A phenylalanine on a β-strand is the most distinctive residue of this site, because it offers a binder both a backbone to pair with and a ring to pack against, next to an aromatic-rich helix. The target is an HTH LytTR-type domain-containing protein from Blautia wexlerae, and the binder is a nanobody, numbered sequentially rather than by an antibody scheme. All structures, and all verdicts on whether an edit helps binding, come from computation rather than measurement.

Target: MTLNDVDYLEAQNKQVLVCLSNGTTLKIRELFAKCEGVFTPAKGFFKCHRSYIVNLSHIKQFTRTMVTTGISSVPISRNNYSAFKDAYFSYMFDSNSG

Starting nanobody: QVQLAETGGGLVQPGGARTLSCAASESILRFKIMGWYRQAPGKPRELVAEILSTGVLIYGDSLKGRFTISRDNAANTVNLQMNNLAPEDTALYYCNADTSPTPSGDEYWGQGTQVTVSS

Backbone model:
């Protein structure tokens, strides 16, 4: 598994769900905070909700409250939309448009 | 100077459908973001939908899946399909285009087309 295989991560109790682009879900016994240190904004990931980290390059569409990757949609926290949109545009257009 | 021309507005009955079209005086491939905003009297302007040069779609909160944005490169237009229209959708609809989402981008607006939902 590489970072580019990941659509999003979801925090559960004492586990993290890693949801892959191929529809497979992996469960890892890890703290979500530690996953935040691996799936970073510099690597194209954004924590859009206290329980979700999304891969910015895998987004298909979004609203102020939801972001859709491939098969699934995950929430965007209230008041986090502006930061999410800024991070998305910075990652997708600054690195690609030069 | 880039010109954006909206068409397709008018009077429509509740439950009806309407397609708005935005034609640009330059190739739409120049813009990183194109989309539609709307403003009803006494209300702030709100996002309806945007389509990014990457193909990613952004929708406003109040649309409940009734609206679809698309790009037609051959026609050089960005279109908004509106279904199941309600009186709350009555507004002036503006086309918007931006060469970049950063402050250095050039943003353009159309003059707007009125959509009125009433019997």
């Amino acid at each position: 598994m590489t970072l580019n295989d990941v659509d999003y991560l979801e925090a559960q109790n004492k586990q993290v769900l890693v949801c892959l682009s191929n529809g497979t879900t992996l469960k890892i016994r890890e703290l979500f905070a530690k996953c935040e240190g691996v799936f970073t904004p510099a690597k194209g990931f954004f924590k859009c909700h206290r329980s979700y980290i999304v891969n910015l390059s895998h987004i298909k569409q979004f609203t102020r409250t939801m972001v859709t990757t491939g098969i699934s949609s995950v929430p965007i926290s209230r008041n986090n939309y502006s930061a999410f949109k800024d991070a998305y545009f910075s990652y997708m257009f600054d690195s690609n448009s030069g | 100077q880039v010109q954006l021309a909206e068409t397709g507005g008018g009077l429509v009955q509740p439950g009806g459908a309407r397609t708005l079209s935005c034609a640009a005086s330059e190739s739409i491939l120049r813009f990183k973001i194109m989309g539609w905003y709307r403003q009803a009297p006494g209300k702030p302007r709100e996002l309806v939908a945007e389509i990014l040069s990457t193909g990613v779609l952004i929708y406003g909160d109040s649309l409940k899946g009734r609206f679809t944005i698309s790009r037609d490169n051959a026609a050089n237009t960005v279109n908004l399909q509106m279904n199941n229209l309600a009186p709350e959708d009555t507004a002036l609809y503006y086309c918007n285009a931006d060469t970049s989402p950063t402050p250095s981008g050039d943003e353009y607006w159309g003059q707007g087309t009125q959509v009125t939902v009433s019997s």

That phenylalanine is target F62. The nanobody's CDR2 runs alongside it, with L57 making backbone hydrogen bonds to target K60 and F62, and Y59 to F62. Binder V56 and I58 pack against the same region, while K32, I33, L52, T54 and P101 cover the helical patch of target Y88, F89 and F93. Binder E50 and D61 form salt bridges with target K85 and R64, respectively. Each mutant is built on the running best and compared with it.

E50->K/L52->D/T54->N is a much poorer predicted binder. It cannot be placed reliably on the target. Binder K50 would face the positive K85, and D52 would put a charge where leucine lay against target Y88, F89 and F93. Either could be costly, but the edits are not separated here.

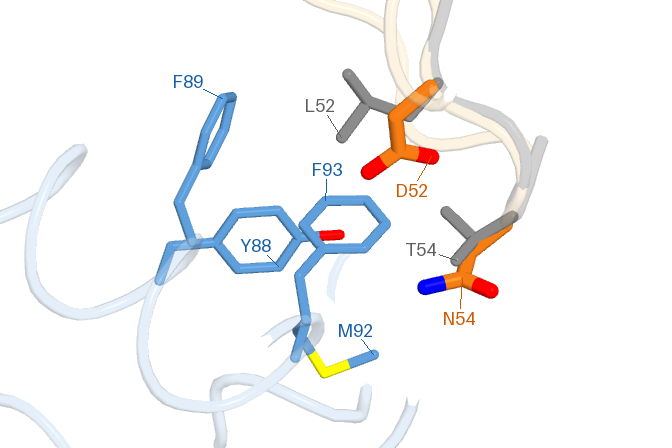
L52->D/T54->N laid onto the earlier pose near target Y88, F89 and F93, with old side chains gray, new ones orange and target residues blue. Each close-up shows one of several predicted models, with close polar atoms joined by dashes; the discussion ignores those that don't recur across predictions.

T54->N alone is a predicted gain. Threonine only packed against target F93, whereas asparagine keeps that contact and adds a hydrogen bond to target Y88. Its amide seems well suited to the polar rim of an aromatic patch. This becomes the running best, and it points to the other edits as the cause of the previous loss.

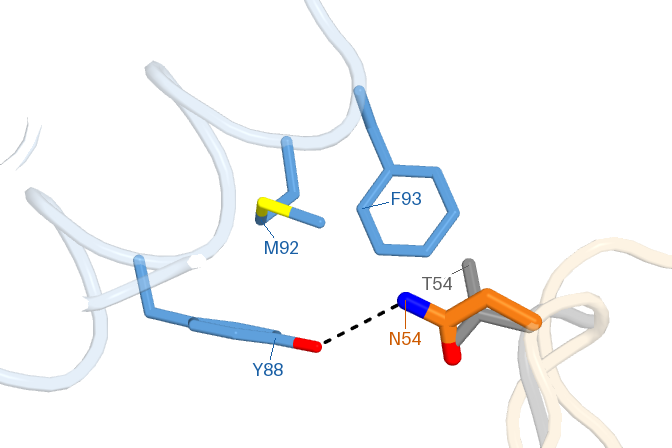
T54->N beside target Y88, M92 and F93.

T102->S leaves predicted binding about the same. This CDR3 threonine only grazes target D94 and serine has no lasting contact, so little appears to be at stake. The edit is not kept.

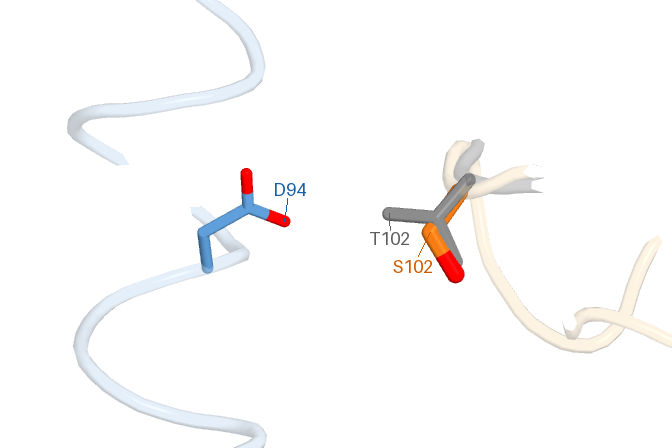
T102->S near target D94.

N54->A is expected to reduce affinity sharply. Alanine loses both the Y88 hydrogen bond and the F93 contact. Binder V56 also parts from target F62 and Y88, and I33 from F89, although L57 picks up Q61. Position 54 may therefore help seat its neighbors.

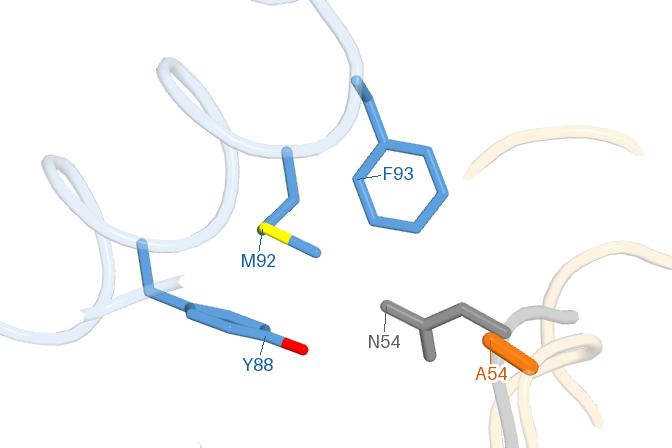
N54->A with target Y88, M92 and F93.

I58->T gives a large predicted loss. Isoleucine spans target F62 and F89, linking strand and helix, and the mutant has no dependable pose. A shorter, polar side chain probably covers this greasy spot badly.

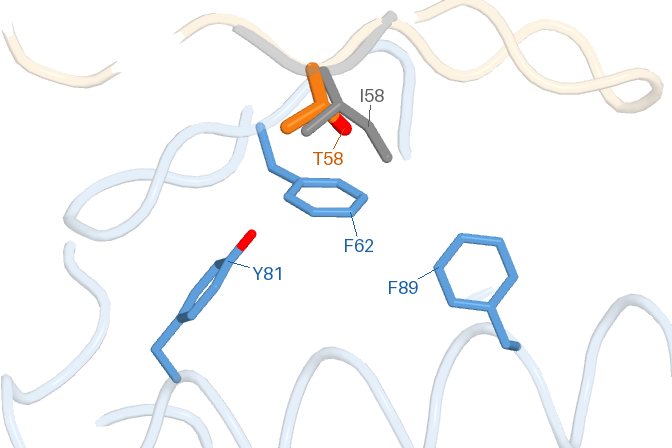
I58->T laid onto the earlier pose, with target F62, Y81 and F89.

K32->I/L57->N/P101->M is a far poorer predicted binder. Its placement is uncertain, so the new contacts cannot be read. Binder K32 and P101 both rested on target F93, and L57 paired with the target strand. Asparagine generally favors strands less than leucine, but no single edit can be blamed.

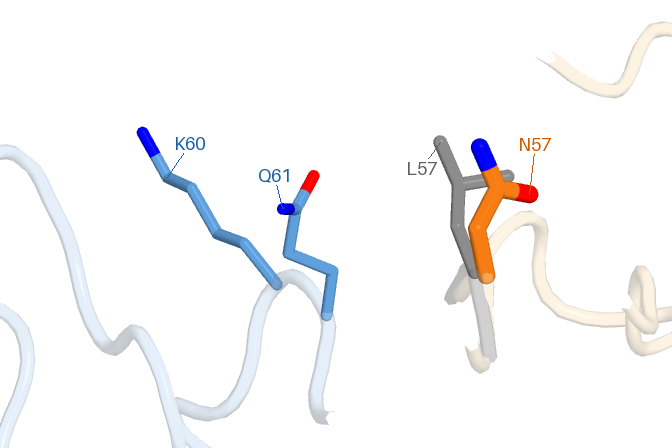
L57->N next to target K60 and Q61.

V56->I is expected to reduce affinity greatly. Valine nestles among target I59, K60, F62 and Y88, and with just one more carbon the complex is no longer modelled convincingly. The likely explanation is a niche with no room to spare.

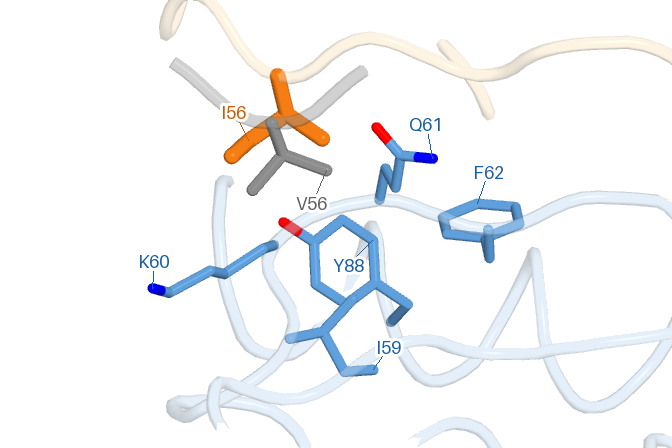
V56->I among target I59, K60, Q61, F62 and Y88.

G55->L/Y59->T/P101->G is a predicted loss. Binder T59 keeps the backbone bond to target F62, and L55 gives up glycine's faint contact with K60. G101 merely brushes F89, where proline packed on both F89 and F93. Binder V56 also loses Y88, while D61 gains a hydrogen bond to target T63. Thinner coverage of the aromatics is a plausible cause, though the edits share the result.

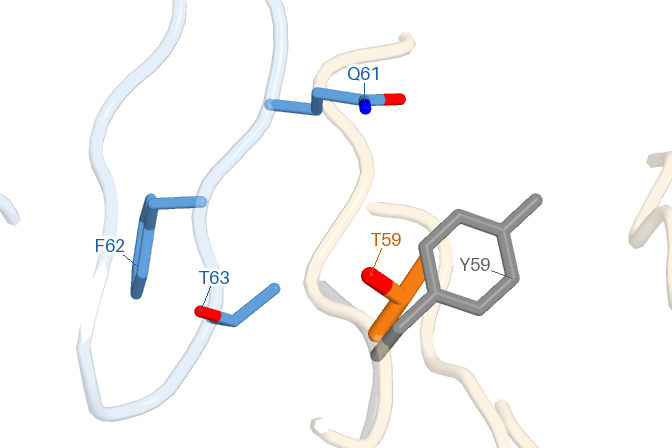
Y59->T alongside target Q61, F62 and T63.

With N54->R/L57->Y/P101->T, the predicted loss is large. No trustworthy binding mode emerges. The mutant replaces the amide that bonded to target Y88, enlarges a strand-pairing residue and puts a hydroxyl near F89 and F93, and any of these could contribute.

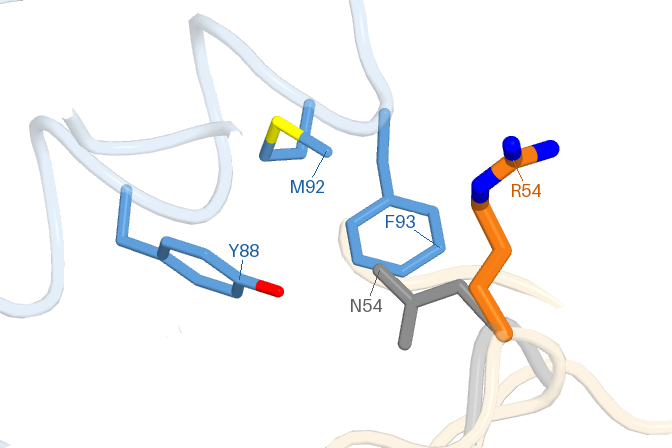
N54->R laid onto the earlier pose, with target Y88, M92 and F93.

K32->V/I58->Y/Y59->F is a much poorer predicted binder. It too has no well-defined position on the target. Phenylalanine could still make the backbone bond at 59, so I suspect the bulky tyrosine where I58 met target F62 and F89, or the loss of lysine's reach to F93. Neither is isolated.

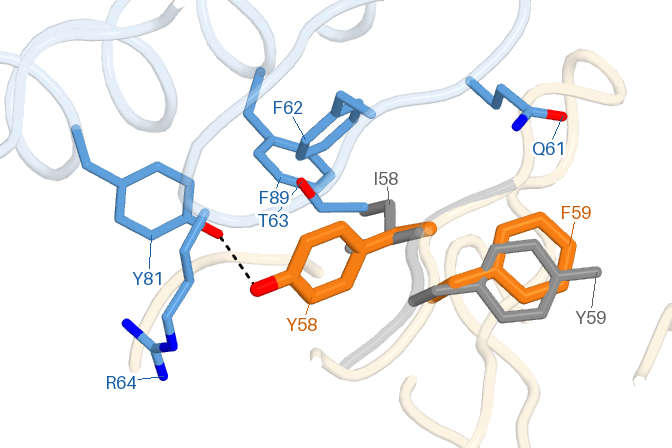
I58->Y/Y59->F near target Q61, F62, T63, R64, Y81 and F89.

I58->R is expected to reduce affinity by a wide margin, and leaves the pose unresolved. It puts a long, charged side chain against target F62 and F89, close to the positive K85. Together with the threonine result, this suggests that the spot needs a nonpolar residue.

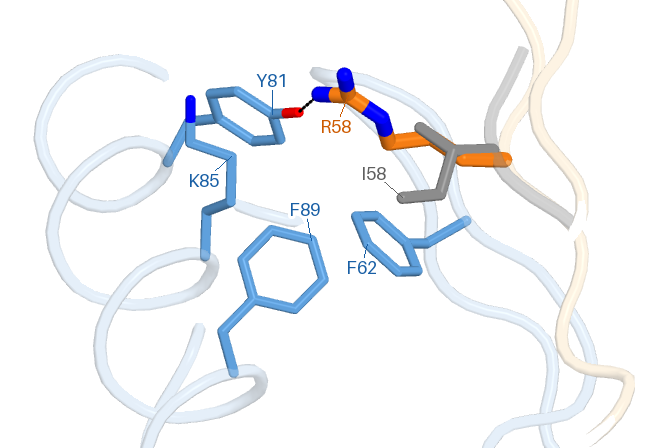
I58->R with target F62, Y81, K85 and F89.

N54->V is a predicted loss. Valine has no side-chain group to hydrogen bond with target Y88, loses F93 and only skims M92. Hydrophobicity alone is apparently not enough here, even beside aromatic rings.

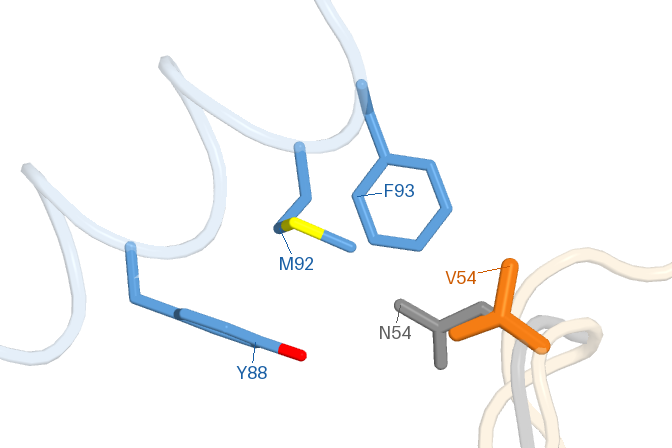
N54->V near target Y88, M92 and F93.

P101->V is expected to enhance affinity, and it joins N54 in the running best. Valine packs on target F89 and F93 just as proline did, and binder I33 actually loses F89, so the contacts do not explain the gain. A branched side chain or a freer CDR3 backbone may fit the rings better.

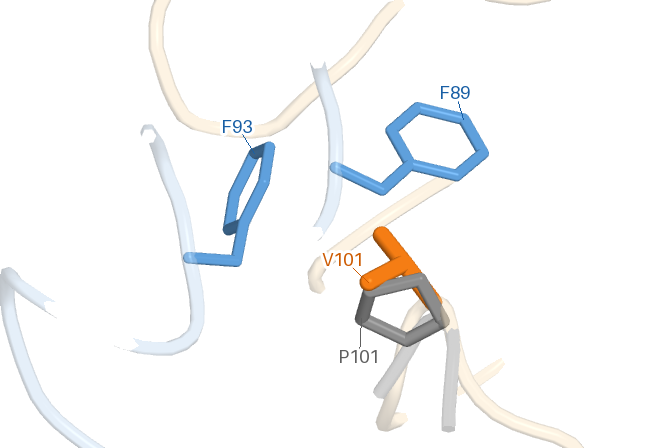
P101->V against target F89 and F93.

L29->R/D98->K/T102->S is a better predicted binder and becomes the running best. None of these positions holds a steady contact before or after, and binder I58 loses target F89, so the contacts again offer no explanation. The added positive charge or altered loop shape could matter. T102->S was neutral on an earlier background, but the credit stays with the set.

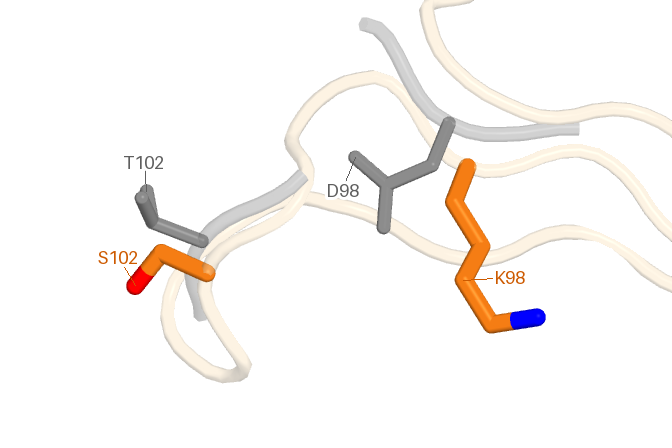
D98->K/T102->S, with no target residue close enough to be drawn.

K32->D makes no real difference to predicted binding and is not carried forward. Aspartate rests against target F93 as lysine did, which suggests that this contact cares little about the sign of the charge.

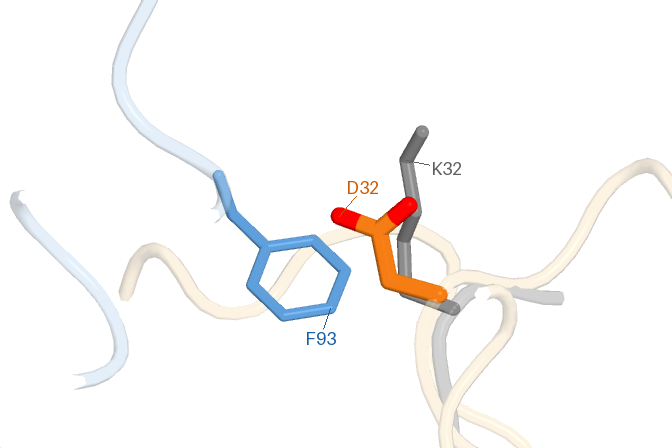
K32->D beside target F93.

L52->F brings a large predicted loss. Leucine sits against target Y88, F89 and F93 together, and with phenylalanine no credible pose is found. An aromatic patch does not automatically welcome another ring, and this one is probably too big or too rigid for the space.

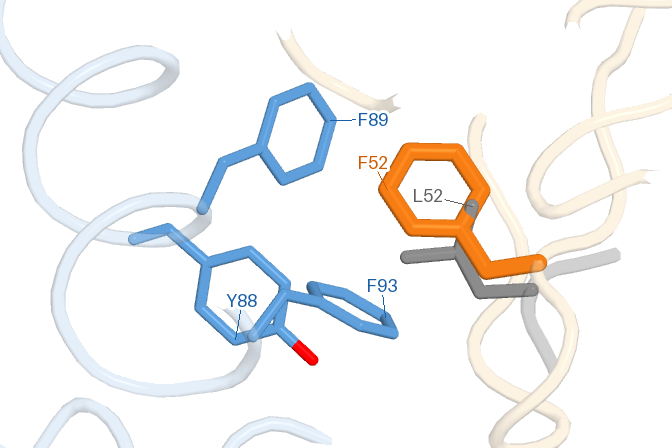
L52->F facing target Y88, F89 and F93.

I58->T, now on the updated running best, is again a far poorer predicted binder. This time there is a pose, and threonine touches target F62 just as isoleucine does. The contacts do not show the cost, but a hydroxyl in a nonpolar spot would fit both threonine results.

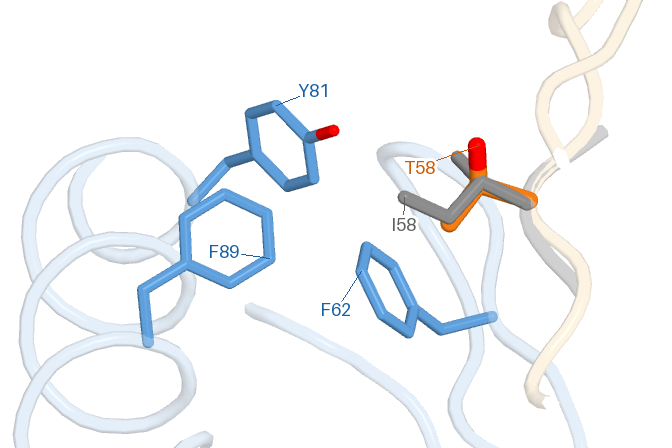
I58->T with target F62, Y81 and F89.

The best design overall carries L29->R/T54->N/D98->K/P101->V/T102->S. It is a far better predicted binder than the start, and its interface is modelled with confidence.

Final nanobody: QVQLAETGGGLVQPGGARTLSCAASESIRRFKIMGWYRQAPGKPRELVAEILSNGVLIYGDSLKGRFTISRDNAANTVNLQMNNLAPEDTALYYCNAKTSVSPSGDEYWGQGTQVTVSS

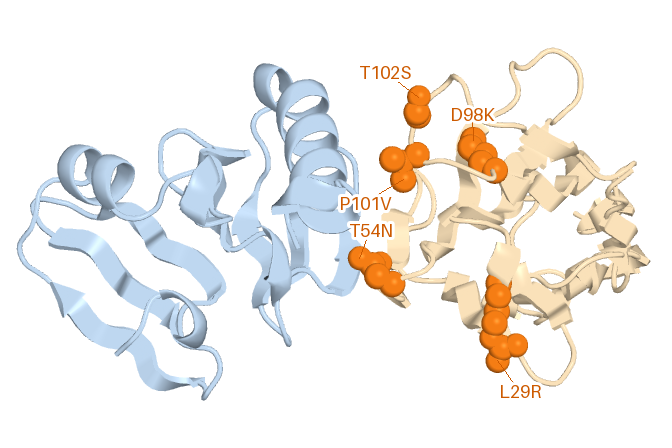
The final complex, with the target pale blue, the binder pale orange and the side chains that differ from the start as orange spheres.

For this target, the predictions favor a CDR2 that pairs with the strand at K60 and F62 through the backbone of binder L57 and Y59, with D61 forming a salt bridge to target R64. Around that pairing they favor closely fitting aliphatic side chains: valine at 56, isoleucine at 58 against F62, leucine at 52 against Y88, F89 and F93, and valine at 101 against F89 and F93. Position 54 does best with asparagine, which reaches both Y88 and F93. Position 32 accepts lysine or aspartate, and R29, K98 and S102 are favored as a group for reasons that remain unclear. The predictions argue against extra bulk at 52 or 56, polar or charged residues at 58, and small nonpolar ones at 54.